# Varying a nanobody against a bacterial fatty acyl-CoA reductase

The surface this nanobody covered on a bacterial fatty acyl-CoA reductase was made largely of loops, together with a short strand and parts of helices. It offered aromatic and aliphatic side chains, accessible backbone groups and a few charges.

Target sequence: MNIVITGASSGIGAALATSLASEHRILAIARSAKALEELAALHSNIVAFPADISKLTESQFSSCLNSAGWTNVDVLVNNAGLLINKPFLNLTDADWQEVYQTNVLAVAHLIRLTFPYLKKSKSPHIVNISSMGGVQGSVKFPGLSAYSSSKGALTILTECLAEEFKEENIRVNTLALGSVQTPMLAKAFPGYQASLNPAEMAKMISWFVTEGSGFFNGKTIPVASETP

Starting nanobody: EVQLLESGGGLVQPGGSLRLSCAASGFTFYFYLMSWVRQAPGKGPEWVSGISGNGWMIMYARSVEGRFTISRDNSKNTLYLQMNSLRAEDTAVYYCAKMVYRFDFAELELFEHRGQGTLVTVSS

Predicted structure:
């Protein structure tokens, strides 16, 4: 399969790219060229594509795919995200704009760019990575209103696109993740051990990306060992 | 103005217990993830434990897990650390910290405000 992964330079995205690279071709998108190039150097099936998705043009994307020899995309994994933790009354309009630009608008933008290539797949699948905080009815945390609401918006977008793309047989799903032991989590809370590490989470996501479209469409699937 | 006042430190024998408190004022306590951070003489700061504003997410450093218990009382604007089975290596100044953070693809920006600390000495 030809698989596009955003937020691929660290954490879950890097672990997912690594997990899939043994059997699949990966286009790894993130802003950090150095981290992506290091990842691609370790895995011949990973192509590094440093880019800001919000500013990515159709011609830049198509040139990248042509250079990689890709005529189609089988899976798009929207994993990139921005979290800002501030009390609601302290979030500025600029904070809101950054969070929604990254977590919602960039996702929609990349789906539009990728759509012509998804149509050429035999079994196209869009997987949006959300958070348990974006699940209606889950426990919410003070300070995460912009982040959690943006991840909730992604679940509704998933449902809308699953319906709208059904004539193209493009399946659209969301995975709402619980806590994962990433380098960012380790830096924020050194010595803390989340219940899952990135490799364990990547194993579940790898199955869902490649096999889950046969069982799910338009769904938000909680992936957490504990109920929030 | 943010104020954090730690108390409850002291001298204790190995295997003993202490309970630390942190009185918070000058901000809406419930809104913030709070942490304990410790600093042994001549060492850099070490994060010990954290708790979300609503108390649902609780985290411990591996070195203290099973021995320390973090809690908070939002009606009293107070953070606690119950320390059991104390060891010599737990000797440090313990700080209460208010945490603010931002994650993006490649970066963590972490902002914290600390109190003046309370000394814990574990010695025979």
């Amino acid at each position: 399969m030809n698989i596009v992964i955003t937020g691929a330079s660290s954490g879950i995205g890097a672990a997912l790219a690594t997990s899939l690279a043994s059997e699949h071709r990966i286009l790894a998108i993130a802003r950090s060229a150095k981290a992506l190039e290091e990842l691609a150097a370790l895995h011949s099936n990973i192509v590094a594509f440093p880019a800001d998705i919000s500013k990515l043009t159709e011609s830049q994307f198509s040139s990248c795919l042509n250079s990689a020899g890709w005529t189609n995309v089988d899976v798009l994994v929207n994993n990139a995200g921005l979290l800002i933790n501030k009390p609601f009354l302290n979030l500025t309009d600029a904070d809101w704009q950054e969070v929604y630009q990254t977590n919602v608008l960039a996702v929609a933008h990349l789906i539009r760019l990728t759509f012509p290539y998804l149509k050429k797949s035999k079994s196209p699948h869009i997987v949006n990575i959300s958070s348990m905080g974006g699940v209606q009815g889950s426990v919410k945390f003070p300070g995460l209103s912009a982040y959690s609401s943006s991840k909730g918006a992604l679940t509704i977008l998933t449902e809308c696109l699953a319906e709208e793309f059904k004539e193209e047989n493009i399946r659209v799903n969301t995975l709402a993740l619980g806590s994962v032991q990433t380098p960012m989590l380790a830096k924020a809370f050194p010595g803390y051990q989340a219940s899952l590490n990135p490799a364990e989470m990547a194993k579940m996501i790898s199955w869902f990306v490649t096999e889950g479209s046969g069982f799910f469409n338009g769904k938000t699937i909680p992936v957490a060992s504990e109920t929030p | 103005e943010v104020q954090l006042l730690e108390s409850g430190g002291g001298l204790v024998q190995p295997g003993g217990s202490l309970r630390l408190s942190c009185a918070a004022s000058g901000f809406t306590f419930y809104f913030y993830l709070m942490s304990w951070v410790r600093q042994a003489p001549g060492k850099g700061p070490e994060w010990v434990s954290g708790i979300s504003g609503n108390g649902w997410m609780i985290m411990y450093a591996r070195s203290v897990e099973g021995r320390f218990t973090i809690s908070r009382d939002n009606s009293k604007n107070t953070l606690y650390l119950q320390m059991n089975s104390l060891r010599a290596e737990d000797t440090a100044v313990y700080y209460c910290a208010k945490m603010v953070y931002r994650f993006d693809f490649a970066e963590l920006e972490l902002f914290e405000h600390r109190g003046q600390g309370t000394l814990v000495t574990v010695s025979s």

All structures and changes in binding described here were computed, and none was measured. Residues are numbered sequentially along each chain, without an antibody numbering scheme. Each variant was compared with its parent sequence, the best design up to that point.

1. Y30M replaced the binder's Tyr30, in CDR1, which rested against target Pro142. The predicted effect was a looser hold on the target. The variant could not be placed reliably, so its contacts were unknown, but a flat ring may cover proline better than a flexible methionine does.

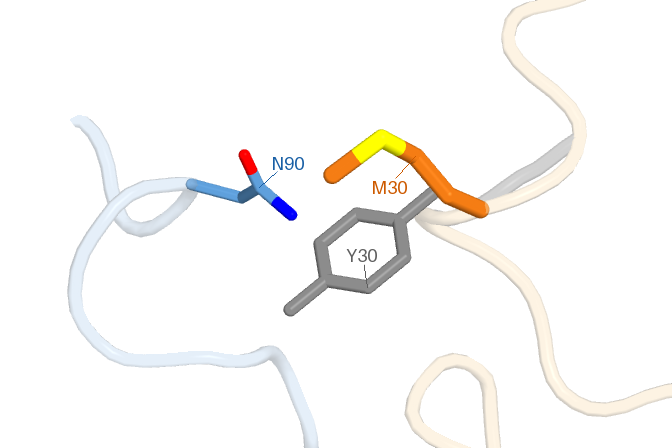
Y30M near target Asn90, with the parent overlaid on the variant's pose, the old side chain in gray, the new one in orange and the target in blue. Dashes in these pictures mark polar contacts in a single prediction; the description keeps to bonds found in a majority of the models.

2. N54L changed the binder's Asn54, in CDR2, which hydrogen-bonded to the backbone of target Lys140 and touched Pro142. This variant was expected to bind less tightly than the parent sequence. No dependable pose emerged, though leucine's inability to make that side-chain hydrogen bond offered a likely reason.

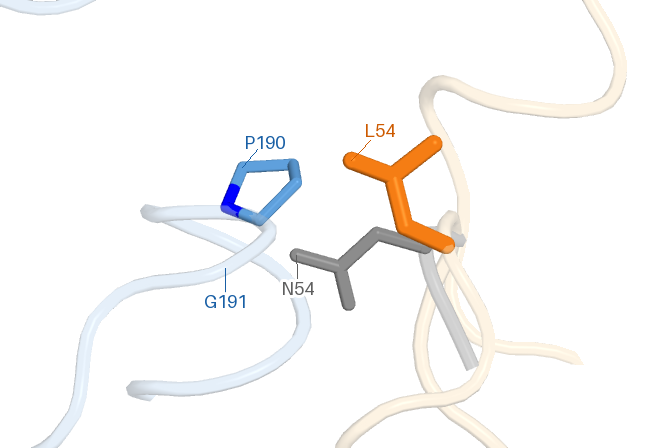
N54L with target Pro190 and Gly191, the parent overlaid on the variant's pose.

3. S52D put an aspartate at the binder's Ser52, which lay against target Phe141. With this substitution, recognition of the target was predicted to deteriorate. The modelled complex was uncertain, but a charge beside a phenyl ring would probably give up water and gain little in return.

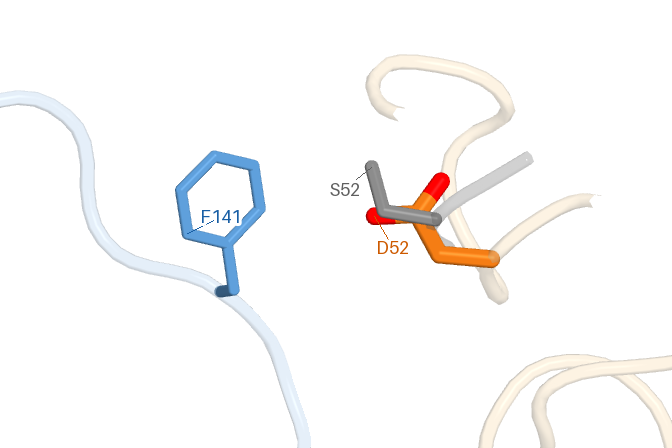
S52D beside target Phe141.

4. G53R added a long, charged side chain at the binder's Gly53, which only grazed target Pro142. What it produced was weaker predicted binding. There was no trustworthy structure to explain why, although arginine may have crowded the site or disturbed the CDR2 turn.

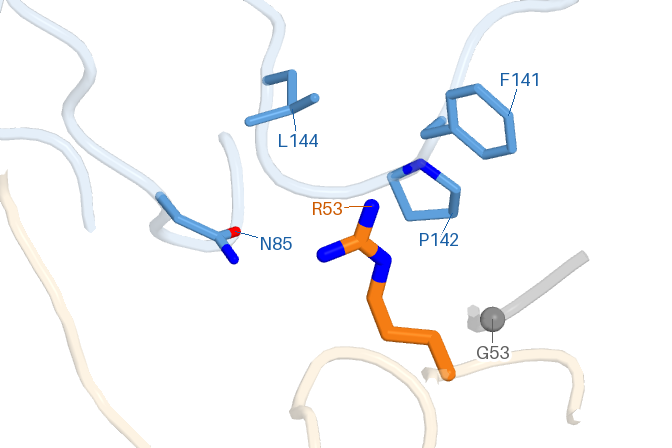
G53R with target Asn85, Phe141, Pro142 and Leu144.

5. R102N shortened the binder's Arg102, in CDR3, which lay along target Leu82 and Ile84 and formed a salt bridge with Glu98. The computed hold on the target became looser. The new contacts could not be assigned, but asparagine lacks both the charge and the reach that probably suited arginine to this spot.

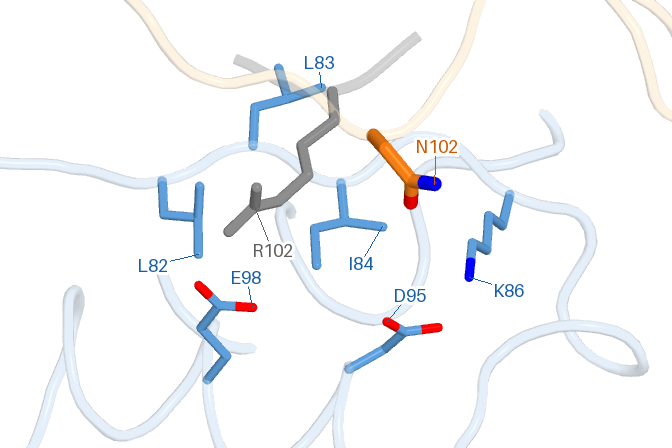
R102N with target Leu82, Ile84, Glu98 and their neighbours.

6. M59L exchanged the binder's Met59, which contacted target Phe189 and Tyr192, for a branched residue. The variant was expected to bind less tightly than its parent. Its placement was doubtful, so it was only an inference that methionine's flexible chain fitted these rings better.

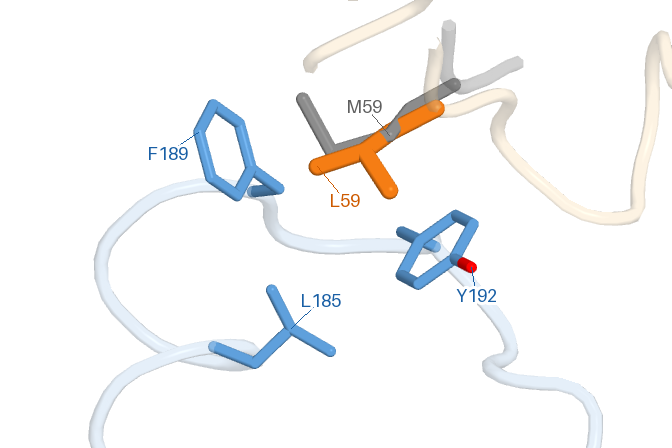
M59L with target Leu185, Phe189 and Tyr192.

7. N54W placed a large ring where the binder's Asn54 met target Pro142 and the Lys140 backbone. Recognition was predicted to suffer, and the model settled on no reliable arrangement. Tryptophan can donate a hydrogen bond, but probably not from the position that asparagine's small amide reached.

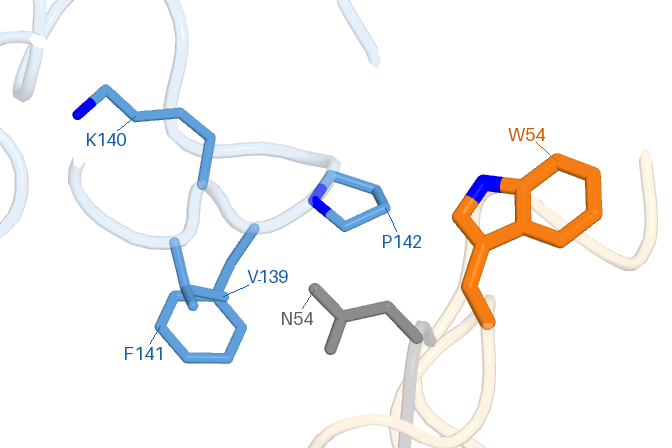
N54W beside target Val139, Lys140, Phe141 and Pro142.

8. N54V swapped the same binder asparagine, the partner of target Lys140 and Pro142, for a compact hydrophobic residue. The result was weaker computed binding, again without a convincing pose. Leucine, tryptophan and valine had all fallen short, which pointed to the hydrogen bond more than to size. The starting design remained the parent sequence.

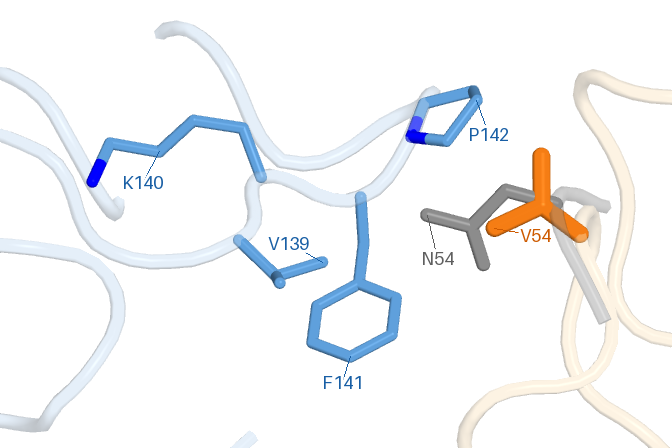
N54V beside the target loop from Val139 to Pro142.

9. F103I altered the binder's Phe103, which touched target Leu83 and Met184 and shared a backbone hydrogen bond with Leu83. The modelled hold was tighter, and this variant became the parent sequence. Ile103 kept the hydrogen bond and the Met184 contact, while packing against Leu83 was lost, as was a contact between binder Ala61 and target Gly191. The contacts did not explain the gain, though a beta-branched residue may favor the extended backbone that pairs with the target strand.

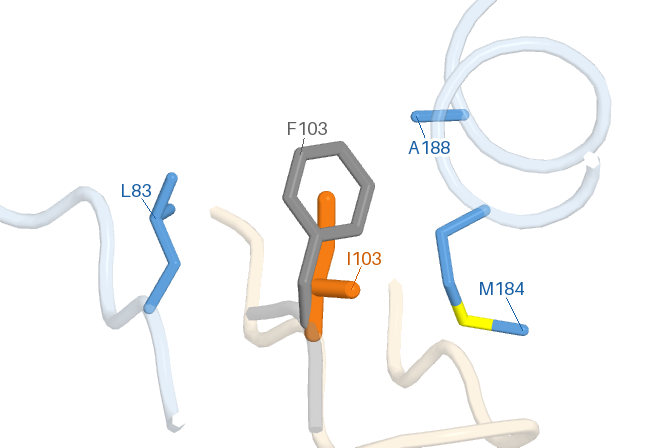
F103I with target Leu83, Met184 and Ala188.

10. L33I moved the branch point of the binder's Leu33, which leaned on target Phe189. This variant was expected to bind far less tightly than the parent sequence, and it had no credible pose. Since the two residues are isomers, shape probably mattered, either against Phe189 or within the nanobody itself.

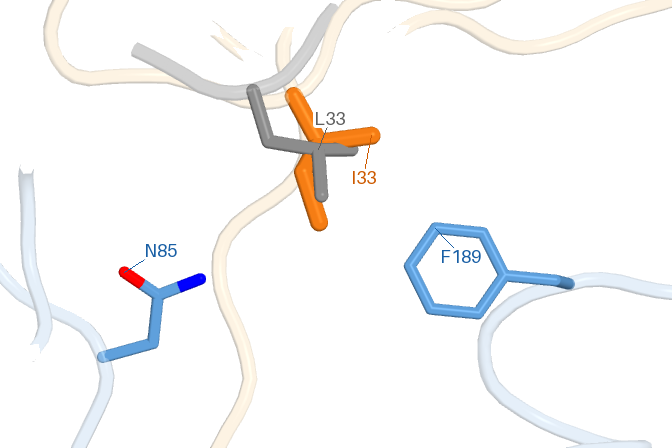
L33I with target Asn85 and Phe189.

11. R102G removed the binder side chain that reached target Leu82, Ile84 and Glu98. Predicted recognition deteriorated sharply, and the geometry of the complex was left unresolved. Like asparagine, glycine could not supply the salt bridge, and it may also have made CDR3 too flexible.

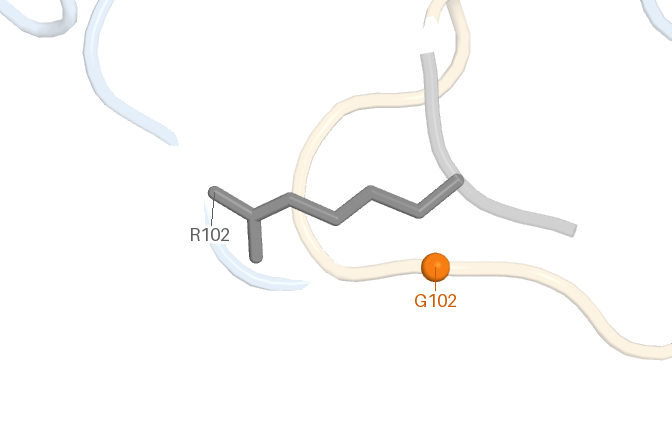
R102G, with the parent overlaid on the variant's pose.

12. S52W enlarged the binder's Ser52, whose packing partner was target Phe141. What it produced was much tighter predicted binding, and it was carried forward with F103I. Trp52 retained Phe141 and also reached target Asn85 and Leu144. Elsewhere, binder Ile103 now touched target Leu83, and binder Arg102 came near the like-charged target Arg31. The indole probably filled a largely hydrophobic space that serine left open and aspartate suited poorly.

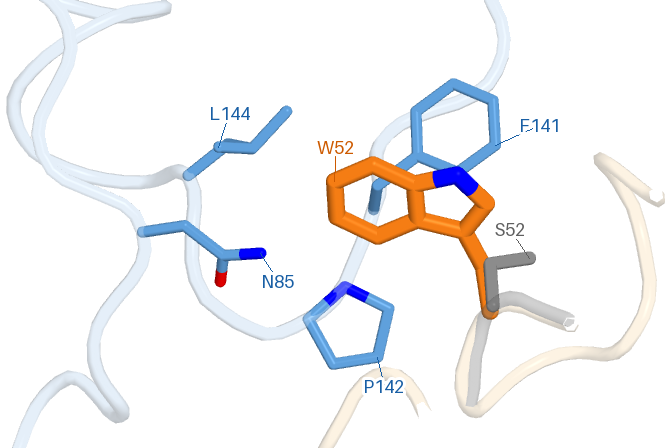
S52W with target Asn85, Phe141, Pro142 and Leu144.

13. I103M replaced the binder's Ile103, which contacted target Leu83 and Met184 and bonded to the Leu83 backbone. The effect on the predicted hold was to loosen it. Met103 kept the hydrogen bond and Met184 but lost the Leu83 packing, while binder Arg102 no longer sat near target Arg31. Isoleucine had now outranked both phenylalanine and methionine, consistent with a preference for a compact, beta-branched residue.

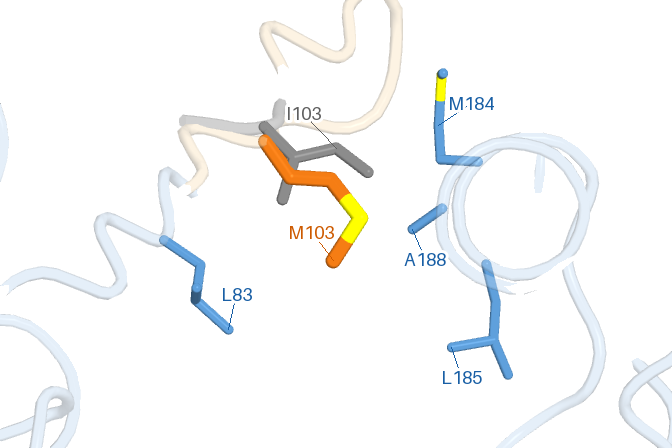
I103M with target Leu83, Met184, Leu185 and Ala188.

14. M59Y introduced a ring where the binder's Met59 met target Phe189 and Tyr192. The variant was expected to bind less tightly than its parent. Tyr59 touched the same pair, but binder Tyr101 lost contact with target Phe189, and binder Asn54 gained one with target Phe141. Tyrosine, like leucine, may have adapted less readily than methionine, here shifting the neighbouring packing.

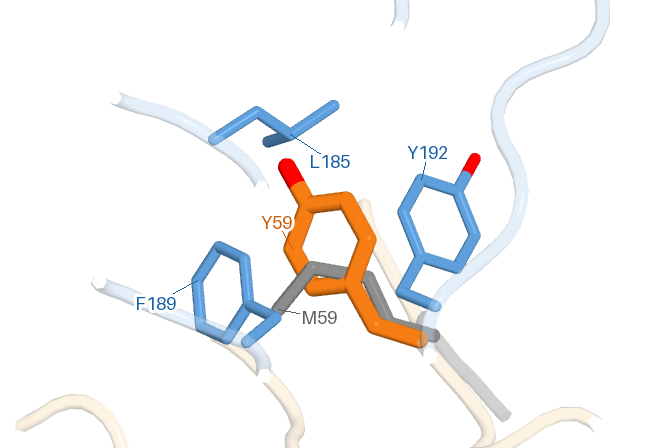
M59Y with target Leu185, Phe189 and Tyr192.

15. D104W changed the binder's Asp104, which touched target Leu82 in the parent and had formed a salt bridge with Arg31 in the starting design. With the substitution made, recognition was predicted to worsen. Trp104 contacted both residues, but binder Arg102 parted from target Leu82 and Arg31, and binder Ile103 stopped packing against target Leu83. The bulky ring probably displaced its neighbours, and it removed a negative charge suited to Arg31.

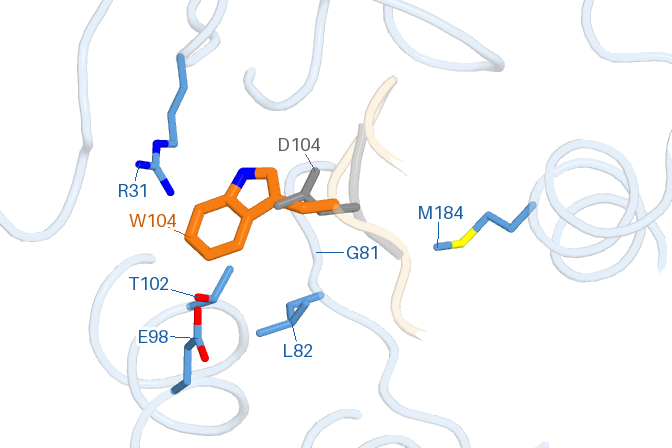
D104W with target Arg31, Leu82, Glu98 and nearby residues.

16. Y101F removed the hydroxyl from the binder's Tyr101, which touched target Leu83, Asn85 and Phe189 and paired with Asn85 through a backbone hydrogen bond. This produced tighter computed binding, and the substitution was kept. Phe101 preserved all those interactions and added target Leu185 and Ala188. A plain phenyl ring likely sat more comfortably among these nonpolar side chains.

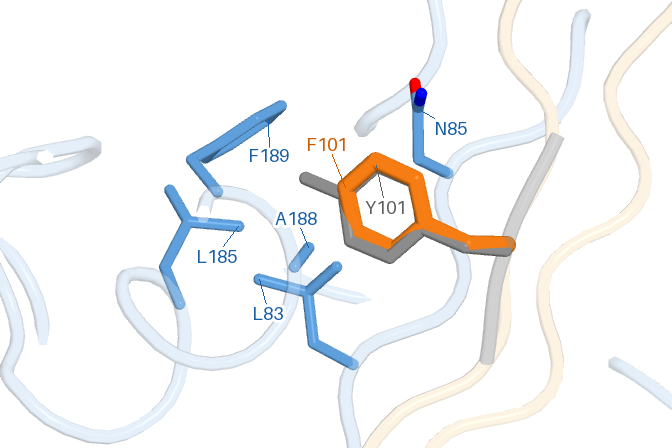
Y101F with target Leu83, Asn85, Leu185, Ala188 and Phe189.

The best design was S52W+Y101F+F103I. It ranked far above the start in predicted binding, and its interface was modelled with confidence.

Final sequence: EVQLLESGGGLVQPGGSLRLSCAASGFTFYFYLMSWVRQAPGKGPEWVSGIWGNGWMIMYARSVEGRFTISRDNSKNTLYLQMNSLRAEDTAVYYCAKMVFRIDFAELELFEHRGQGTLVTVSS

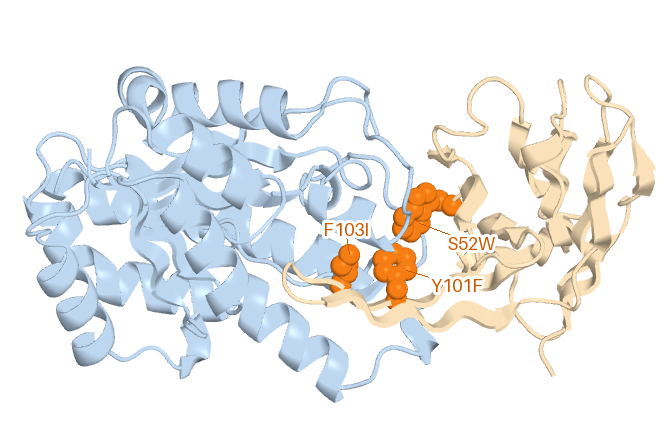
The whole final complex, with the target in pale blue, the binder in pale orange and the side chains of S52W+Y101F+F103I as orange spheres.

For this target, the predictions favored a CDR3 whose backbone paired with target Leu83 and Asn85. The preferred binder residues there were phenylalanine at 101, beta-branched isoleucine at 103, arginine at 102 to reach target Glu98, and aspartate at 104 near target Arg31. Around target Phe141 and Pro142, they favored a large tryptophan at binder position 52, glycine at 53, a hydrogen-bonding asparagine at 54 and tyrosine at 30. Against target Phe189, they favored binder Leu33 and a flexible Met59.

The changes to avoid in the binder, by these predictions, were aspartate at 52, arginine at 53, hydrophobic replacements at 54, shorter neutral residues at 102, and rings at 59 or 104. Even swaps between similar hydrophobic residues at 33 and 59 weakened predicted binding, which suggested that side chains on this surface had to match in shape as well as in chemistry.